# Fitting a minibinder to a Microbulbifer proteinase

The surface covered by this binder is a patchwork of strands, loops and short stretches of helix, with aromatic and aliphatic side chains lying among charged ones. It belongs to a predicted transglutaminase-like cysteine proteinase from Microbulbifer yueqingensis, and the sequence used may be just one domain. All structures and binding outcomes here are computer predictions, not measurements.

Target: MGTCSFYRLCSCLGVLRQARGFGLPAVFCSLLATGMLWASREALLPAGLAENMSTRYGAGASERLHRWEAVVLGERGSHGAERLGSVNRFLNRMTFVSDREHWQLADYWATPAEFLATGAGDCEDYALAKLFSLYLAGTPLSRLRLMYVEALPQGEPHMVLLYTPEGGEPLVLDNLNGEILPASARTDLRPVYSFNGAGLWLNNQPGGEKPVPRYRGSRLWDNVVARMRREGFDL

Starting binder: MSKRQRFNVHAFIKLIEENLGDDEEKVEELKKAILEFMKNNPDIDDAEELVKAIYEIIKKIKPNEAEYLYEILKVMVLQ

This is the structural model for those sequences.
Amino acid sequence: MGTCSFYRLCSCLGVLRQARGFGLPAVFCSLLATGMLWASREALLPAGLAENMSTRYGAGASERLHRWEAVVLGERGSHGAERLGSVNRFLNRMTFVSDREHWQLADYWATPAEFLATGAGDCEDYALAKLFSLYLAGTPLSRLRLMYVEALPQGEPHMVLLYTPEGGEPLVLDNLNGEILPASARTDLRPVYSFNGAGLWLNNQPGGEKPVPRYRGSRLWDNVVARMRREGFDL
Amino acid sequence: MSKRQRFNVHAFIKLIEENLGDDEEKVEELKKAILEFMKNNPDIDDAEELVKAIYEIIKKIKPNEAEYLYEILKVMVLQ
Repeated sequence: MGTCSFYRLCSCLGVLRQARGFGLPAVFCSLLATGMLWASREALLPAGLAENMSTRYGAGASERLHRWEAVVLGERGSHGAERLGSVNRFLNRMTFVSDREHWQLADYWATPAEFLATGAGDCEDYALAKLFSLYLAGTPLSRLRLMYVEALPQGEPHMVLLYTPEGGEPLVLDNLNGEILPASARTDLRPVYSFNGAGLWLNNQPGGEKPVPRYRGSRLWDNVVARMRREGFDL
Repeated sequence: MSKRQRFNVHAFIKLIEENLGDDEEKVEELKKAILEFMKNNPDIDDAEELVKAIYEIIKKIKPNEAEYLYEILKVMVLQ
């Protein structure tokens, strides 16, 4: 019984021995196939970016960038409220700091990688990072805009992300309010204009917006996109 | 409400900053000139007159951007 079962087991191992140039060809082929499937899955972070950011901004940069990567890749299989919620909650954990204090520049828009690497930024940095996180997760750019608003009652300048679903009202993602609400429910915000790489829309009247004809783009937007491409993102 | 009163000059200034930040000295000069004009001319009620006056300021300081900013200004003030 045992010796015959052992001889049959040896015959199975004999098949492995017949492939003895590789010793374990089935295991090797499985590992290669698994590795090939794993390698076919697109990584978000360009090679060397997390390391470069750690050199520039400190050891926490790589951790935040890898957590950001995990969130974005994890949301490629989702959509709608789940994706919006995950991205908004994650990025809202970053620290608010004014551009002058943080970048030592009066008007600097961080790339998502710079924002995550430092763990801090102002309202434009949050809104940009959310926009590109959703875009990299698979949300069409045509559904995403940065929106300049005045925060009432003081009228303080603020910037938020506007998401327009296929059906229903536009939604606001905001670093100052973690709840994702329709723009019509955010009565504390007065919309002034919104934009993305393709257009500029002005909000002169209640319930209306007007496209600017022959939109030429935004210098700050084009600069952020160019810097993201130099970081290695495919935009 | 008059079209003058609906003109959000501070939003227009913000758009200038975002679109024309490539010459910071000239951008600051333009922003200051527009704000000073609005402060010193509170009685201009005619929306077309207001738009044309601001356009002349833009042409003096940032002539290469004047037509583009004029289109934005017309939408903000006249529409």

The 79-residue binder met the target mainly through helices 1 and 4. In each round, a script made replacements in the running best, and the variant was compared with that design.

## 1. Positions 15 and 65

The first replacements were L to V at position 15 and E to Q at position 65. In helix 1, L15 rested against the target's Y193 and L200, while E65 in helix 4 formed a salt bridge with its R216.

Computed binding went down sharply, and the pair was discarded. The model could not place the variant reliably. Valine's shorter reach, the missing charge or both may have been responsible.

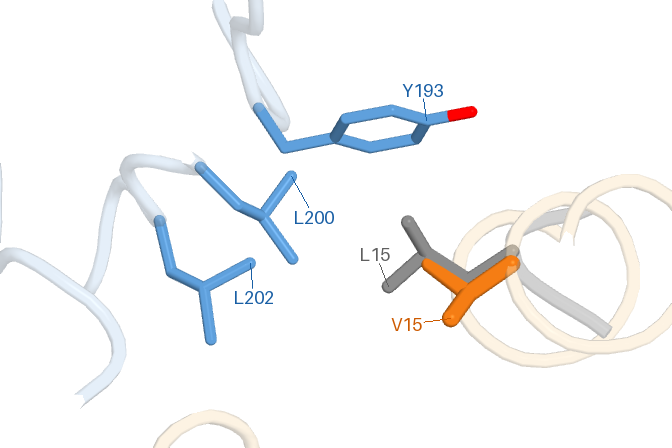
L to V at position 15 near the target's Y193, L200 and L202, with the old side chain gray, the new one orange and target residues blue. In every panel, a dashed line is a polar contact in that particular model; the text follows the consensus of the predictions, so the two can differ.

## 2. Positions 14 and 79

Next came K to Y at position 14 and Q to S at position 79. K14 paired with the target's E124 and lay against Y148, and the terminal Q79 hydrogen-bonded through its backbone to the target's K210.

The pair was predicted to be neutral, so the running best stayed. Y14 touched Y148 and M159, and S79 only grazed K210. Aromatic packing may have offset the lost polar contacts.

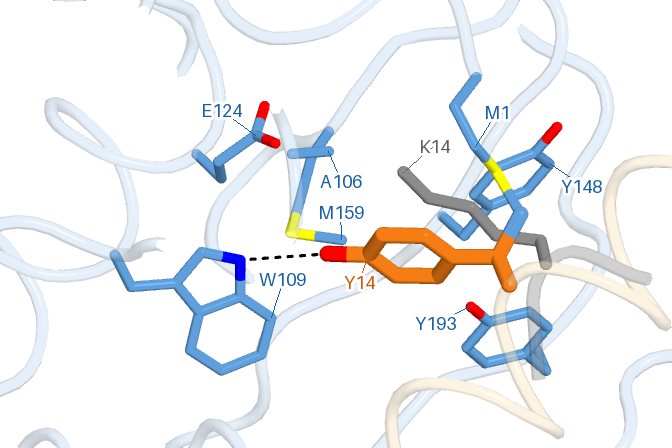
K to Y at position 14, with the target's E124, Y148 and M159.

## 3. Positions 19 and 47

This round combined N to Q at position 19 with A to P at position 47. N19 in helix 1 skimmed the target's G217, S218 and R219, while A47 in helix 3 had no lasting contact.

Predicted affinity rose, and both were carried forward. Q19 made a backbone-to-backbone hydrogen bond with R219, and the binder's D22 reached the target's D107, despite their like charges. A better-seated backbone could explain the gain, though P47 may have contributed from outside the interface.

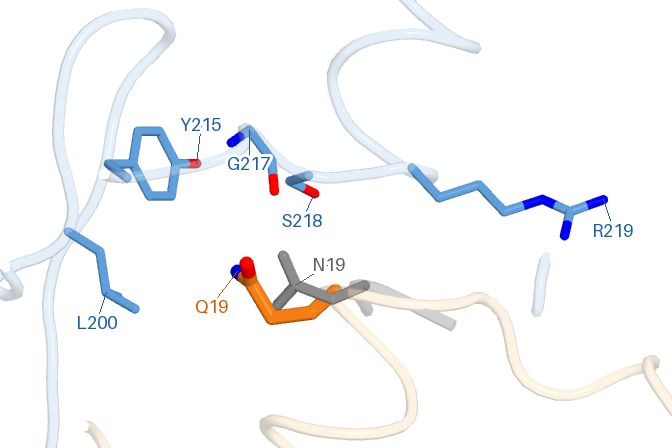
N to Q at position 19, beside the target's G217, S218 and R219.

## 4. Position 19

A single replacement, Q to F at position 19, altered the residue whose backbone bonded to the target's R219.

Computed binding hardly moved, and glutamine was retained. F19 lay against the target's F195, L200, Y215 and S218, but the R219 bond and the binder's D22 contacts disappeared. Hydrophobic burial seems to have roughly balanced those losses.

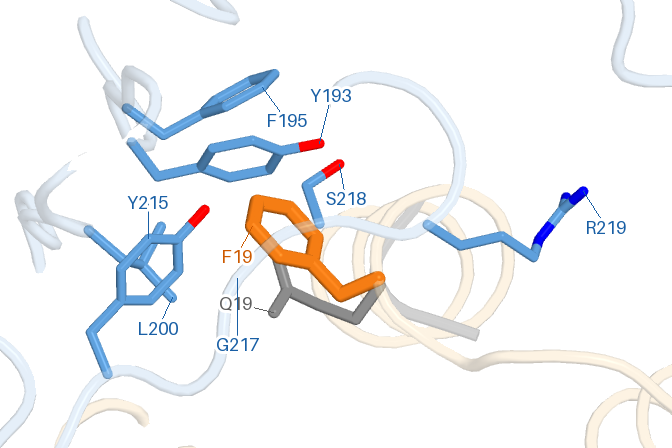
Q to F at position 19, among the target's F195, L200, Y215 and S218.

## 5. Positions 24 and 72

The script tried E to F at position 24 and I to L at position 72. The loop residue E24 had a salt bridge to the target's R219, and I72 in helix 4 touched its L200 and V212.

Predicted binding was weaker, and neither was kept. F24 found no stable partner, and L72 held only V212. The lost charge pair or leucine's different branching could account for the drop.

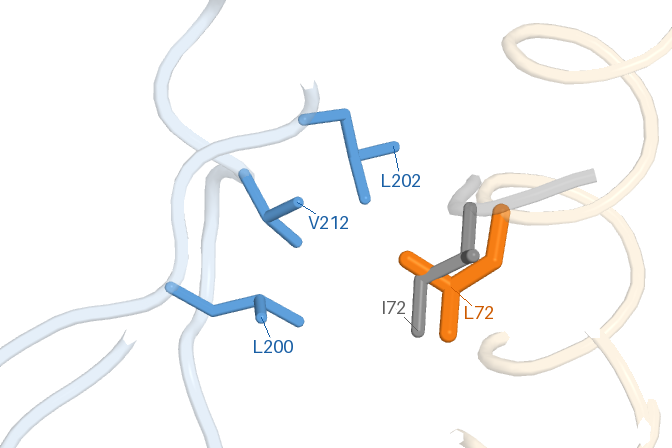
I to L at position 72, with the target's L200, L202 and V212.

## 6. Positions 60 and 65

Here the replacements were K to E at position 60 and E to D at position 65. K60 in helix 3 did not engage the target, whereas E65 paired with its R216.

Predicted affinity was essentially unchanged, as was the running best. E60 stayed out of contact and D65 preserved the salt bridge, suggesting that a shorter acid can serve here.

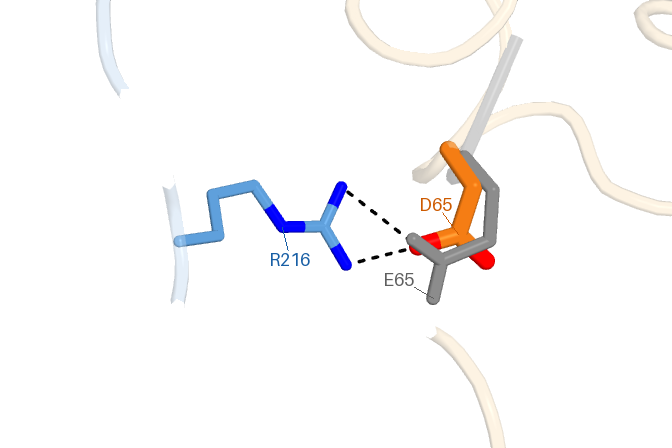
E to D at position 65, opposite the target's R216.

## 7. Position 79

R took the last place in the chain, as Q to R at position 79. In the running best, Q79 only brushed the target's N204 and K210.

The predicted effect was negligible, and Q79 stayed. R79 hydrogen-bonded to the target's N204 and the backbone of N203. Such bonds at a chain end may add little because water competes for them.

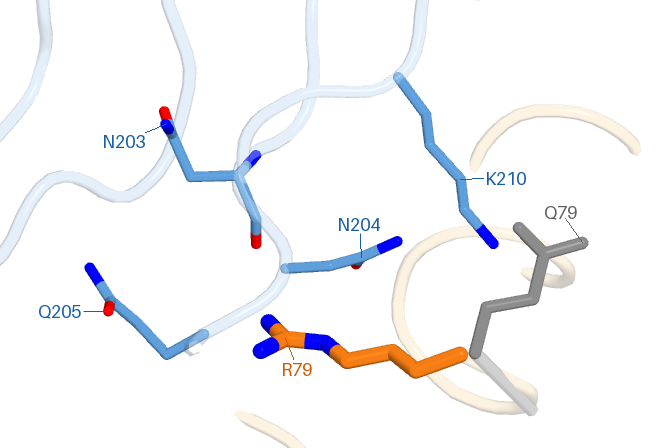
Q to R at position 79, near the target's N203 and N204.

## 8. Position 72

The replacement was I to H at position 72, where isoleucine sat against the target's L200 and V212.

Predicted affinity fell steeply, and the variant, which had no dependable modelled placement, was dropped. Histidine's flat, polar ring is probably a poor match for these aliphatic partners.

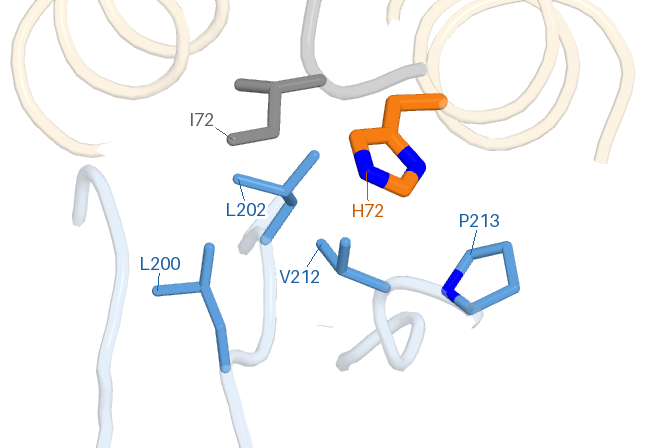
I to H at position 72, with the target's L200, L202 and V212.

## 9. Positions 11 and 20

Helix 1 received A to L at position 11 and L to H at position 20. A11 lightly touched the target's V192 and Y193, and the backbone of L20 bonded to its R219.

Computed binding held level, and neither was adopted. L11 settled against V192 and Y193, but H20 lost the bond, and the binder's L15 and E18 shed some packing. Gains and losses may have cancelled.

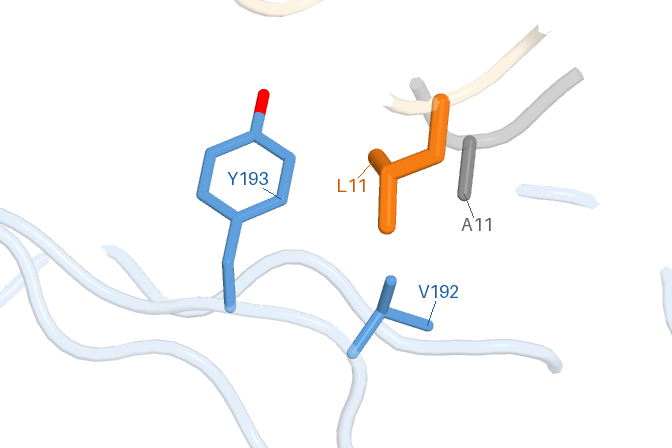
A to L at position 11, facing the target's V192 and Y193.

## 10. Positions 14, 15 and 18

Three replacements came together: K to R at position 14, L to F at position 15 and E to F at position 18. On the target, K14 touched Y148, L15 touched Y193 and L200, and E18 touched W109, F195 and L220.

The set was predicted to be deleterious and was put aside. R14 gained a salt bridge to E124, F15 kept leucine's partners, and F18 met W109, F195 and S218. The contacts do not explain the decline, although two neighboring rings might have been too bulky.

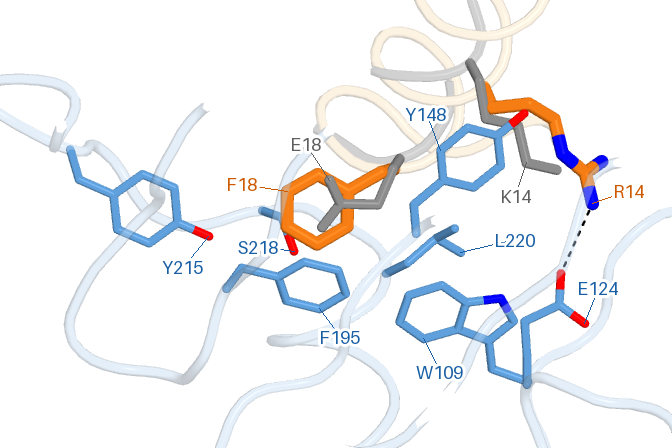
E to F at position 18 and K to R at position 14, with the target's W109, E124, Y148 and F195.

## 11. Positions 11, 15 and 17

This variant carried A to Q at position 11, L to I at position 15 and E to D at position 17. A11 skimmed the target's V192 and Y193, L15 leaned on Y193 and L200, and E17 grazed L220.

Predicted binding was much weaker, so all three were dropped. Q11 hydrogen-bonded to the target's E150, but I15 lost L200 and D17 lay near the like-charged D107. Poorer packing and repulsion are both plausible causes.

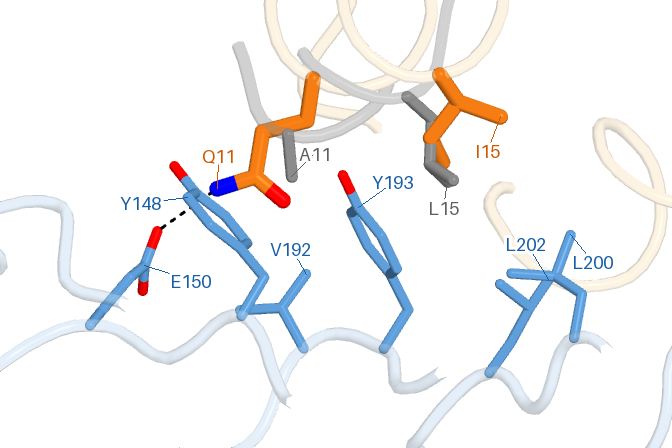
L to I at position 15 and A to Q at position 11, with the target's E150, Y193 and L200.

## 12. Position 75

Helix 4 received V to Y at position 75, where valine contacted the target's L202 and K210.

Computed binding went up, and Y75 joined the running best. It kept both partners and added a backbone hydrogen bond to the target's N204, although the binder's I72 lost L200. The larger ring probably covered this part of the surface more fully.

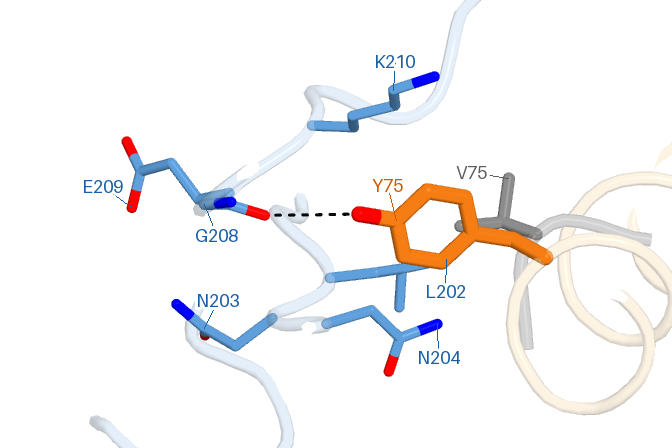
V to Y at position 75, beside the target's L202, N204 and K210.

## 13. Position 68

Next was Y to M at position 68, also in helix 4. Y68 spanned the target's V212, Y215 and R216.

The predicted effect was negative, and tyrosine remained. M68 touched only Y215, and the binder's N64 lost a backbone bond to R216. A broad ring seems to bridge this loop better than a thin, flexible chain.

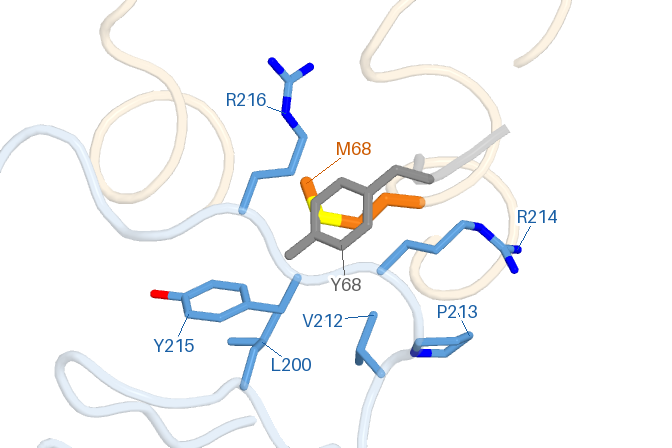
Y to M at position 68, along the target's V212, Y215 and R216.

## 14. Positions 14, 21 and 23

This round joined K to L at position 14, G to Y at position 21 and D to L at position 23. K14 was loosely near the target's Y148 and Y193. In the loop after helix 1, G21 brushed the target's R219 and D23 had no regular partner.

Computed binding went down by a wide margin, and the set was rejected. L14 met Y148, L23 remained free, and Y21 hydrogen-bonded to the target's S218 backbone and D222. These contacts leave the fall unexplained, though losing glycine may have strained the loop.

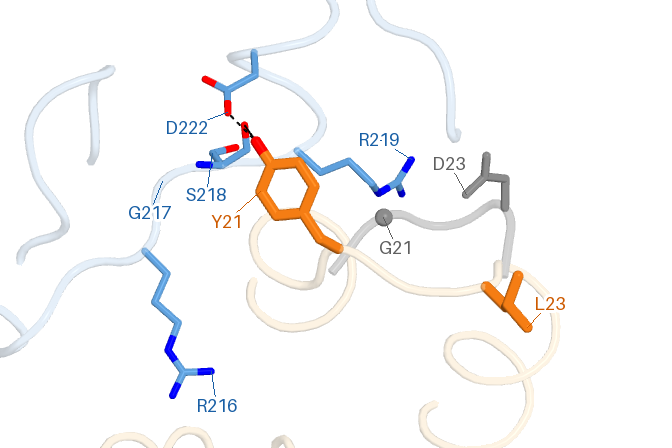
G to Y at position 21 and D to L at position 23 near the target's S218, R219 and D222, with the old binder laid onto the new pose.

## 15. Positions 18 and 53

The replacements were E to L at position 18 and A to N at position 53. E18 touched the target's W109 and L220 and hydrogen-bonded to Y193 and S218, but sat near the like-charged E124. A53 in helix 3 made no sustained contact.

Predicted binding was stronger, and both were kept. L18 nestled against W109, Y193, F195 and S218, with backbone bonds to the target's R219 and L220, while N53 stayed clear. Removing an acid from this aromatic pocket likely helped, though that replacement was not tested alone. Hydrophobicity may not suffice, since the variant with F18 had fared poorly.

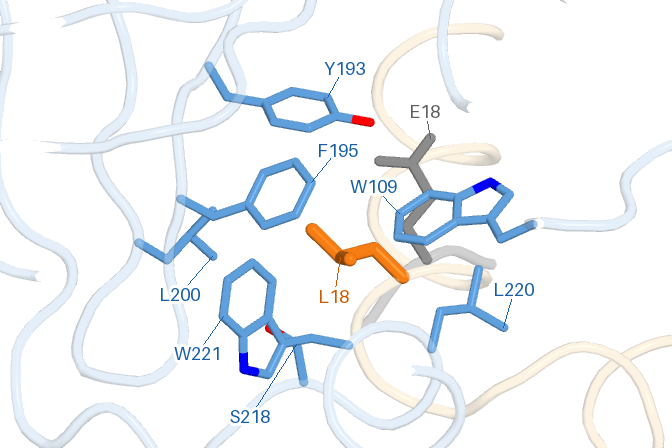
E to L at position 18, among the target's W109, Y193, F195 and L220.

## 16. Position 3

Near the start of helix 1 came K to E at position 3. The lysine had no persistent target contact.

Predicted affinity fell, and K3 was retained. E3 had no partner either, but the binder's distant Y75 and Q79 lost contacts with the target's N204. No local contact explains this, though longer-range electrostatics could be involved.

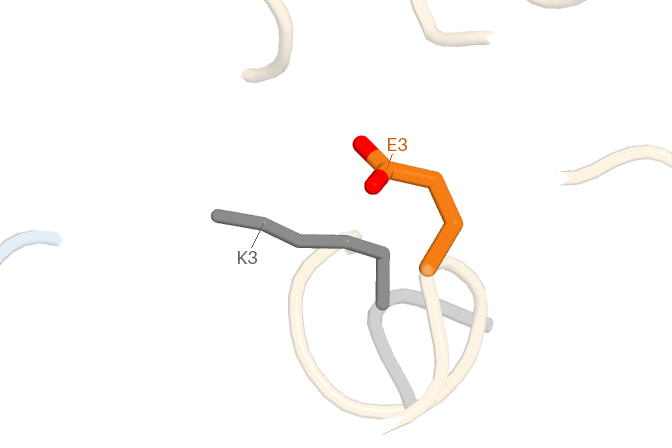
K to E at position 3, with no target residue close enough to draw.

## 17. Position 10

Another helix 1 residue without a steady partner was replaced, H to N at position 10.

This was predicted to be deleterious, so histidine stayed. N10 remained off the target, while the binder's I72 lost the target's L202, and its Y75 and Q79 again lost contacts with N204. The cause is unclear, but asparagine's low helix propensity is one possibility.

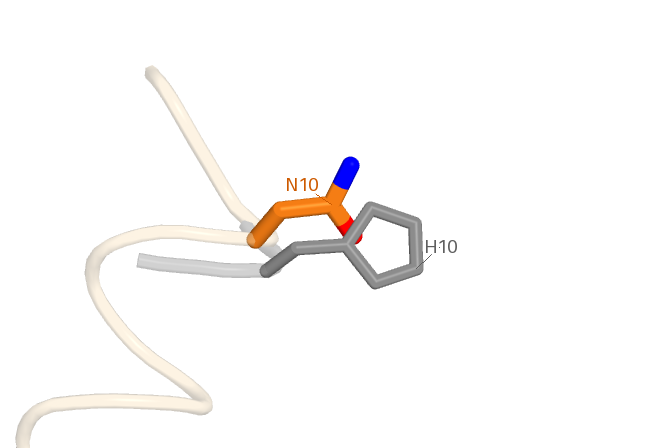
H to N at position 10, with no target residue within drawing distance.

## 18. Positions 8, 17 and 40

The script combined N to M at position 8, E to L at position 17 and N to E at position 40. N8 hydrogen-bonded to the target's E150, E17 lay near its acidic D107, and N40 in helix 2 had no stable contact.

The predicted effect was positive, and all three were carried forward. M8 lay against the target's V192 and N204, L17 grazed L220, and E40 stayed unengaged. The binder's R4 gained a salt bridge to E150, and K3 bonded to the backbone of the target's Q154. Added packing, reduced repulsion and the new charge pair may all have contributed.

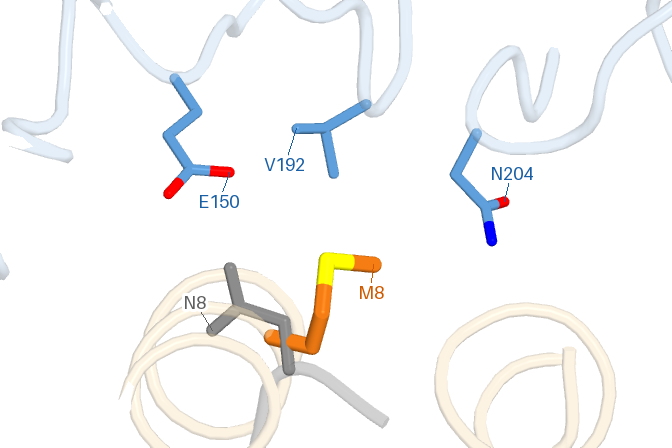
N to M at position 8, with the target's E150, V192 and N204.

## The best design

The overall best came from round 18 and differed from the start by M8, L17, L18, Q19, E40, P47, N53 and Y75. Its predicted binding was far stronger than the starting binder's, and its interface was modelled with confidence.

Final binder: MSKRQRFMVHAFIKLILLQLGDDEEKVEELKKAILEFMKENPDIDDPEELVKNIYEIIKKIKPNEAEYLYEILKYMVLQ

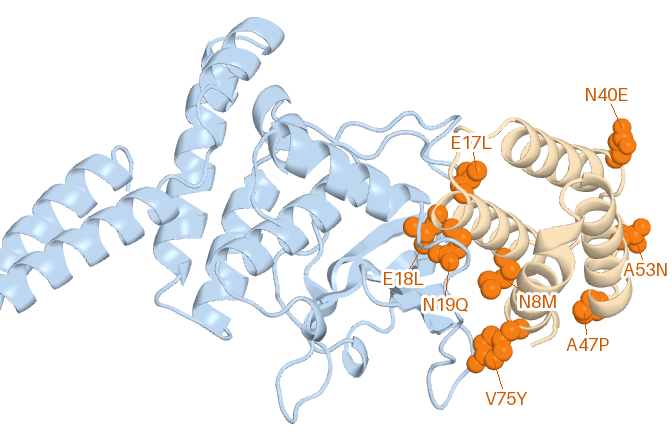
The final complex, with the target pale blue, the binder pale orange and side chains that differ from the start as orange spheres.

## What the predictions favor

In helix 1, the predictions favor hydrophobic side chains of the right shape: F7 and M8 around the target's V192, L15 against Y193 and L200, and L18 against W109 and F195. The backbone at binder positions 18 and 19 pairs with the target's R219 and L220. Every variant that replaced L15 had weaker predicted binding, though each carried other replacements too.

In helix 4, they favor an aromatic ring at 68 along the target's V212 to Y215, isoleucine at 72 against L202 and V212, and tyrosine at 75 over L202 and K210. The favored design also has complementary charges, with an acid at 65 facing the target's R216 and R4 facing its E150.

They argue against histidine at 72, methionine at 68 and, less certainly, acids at 17 and 18 or replacing G21. Even K3 and H10, which had no steady contacts when tested, were better left in place.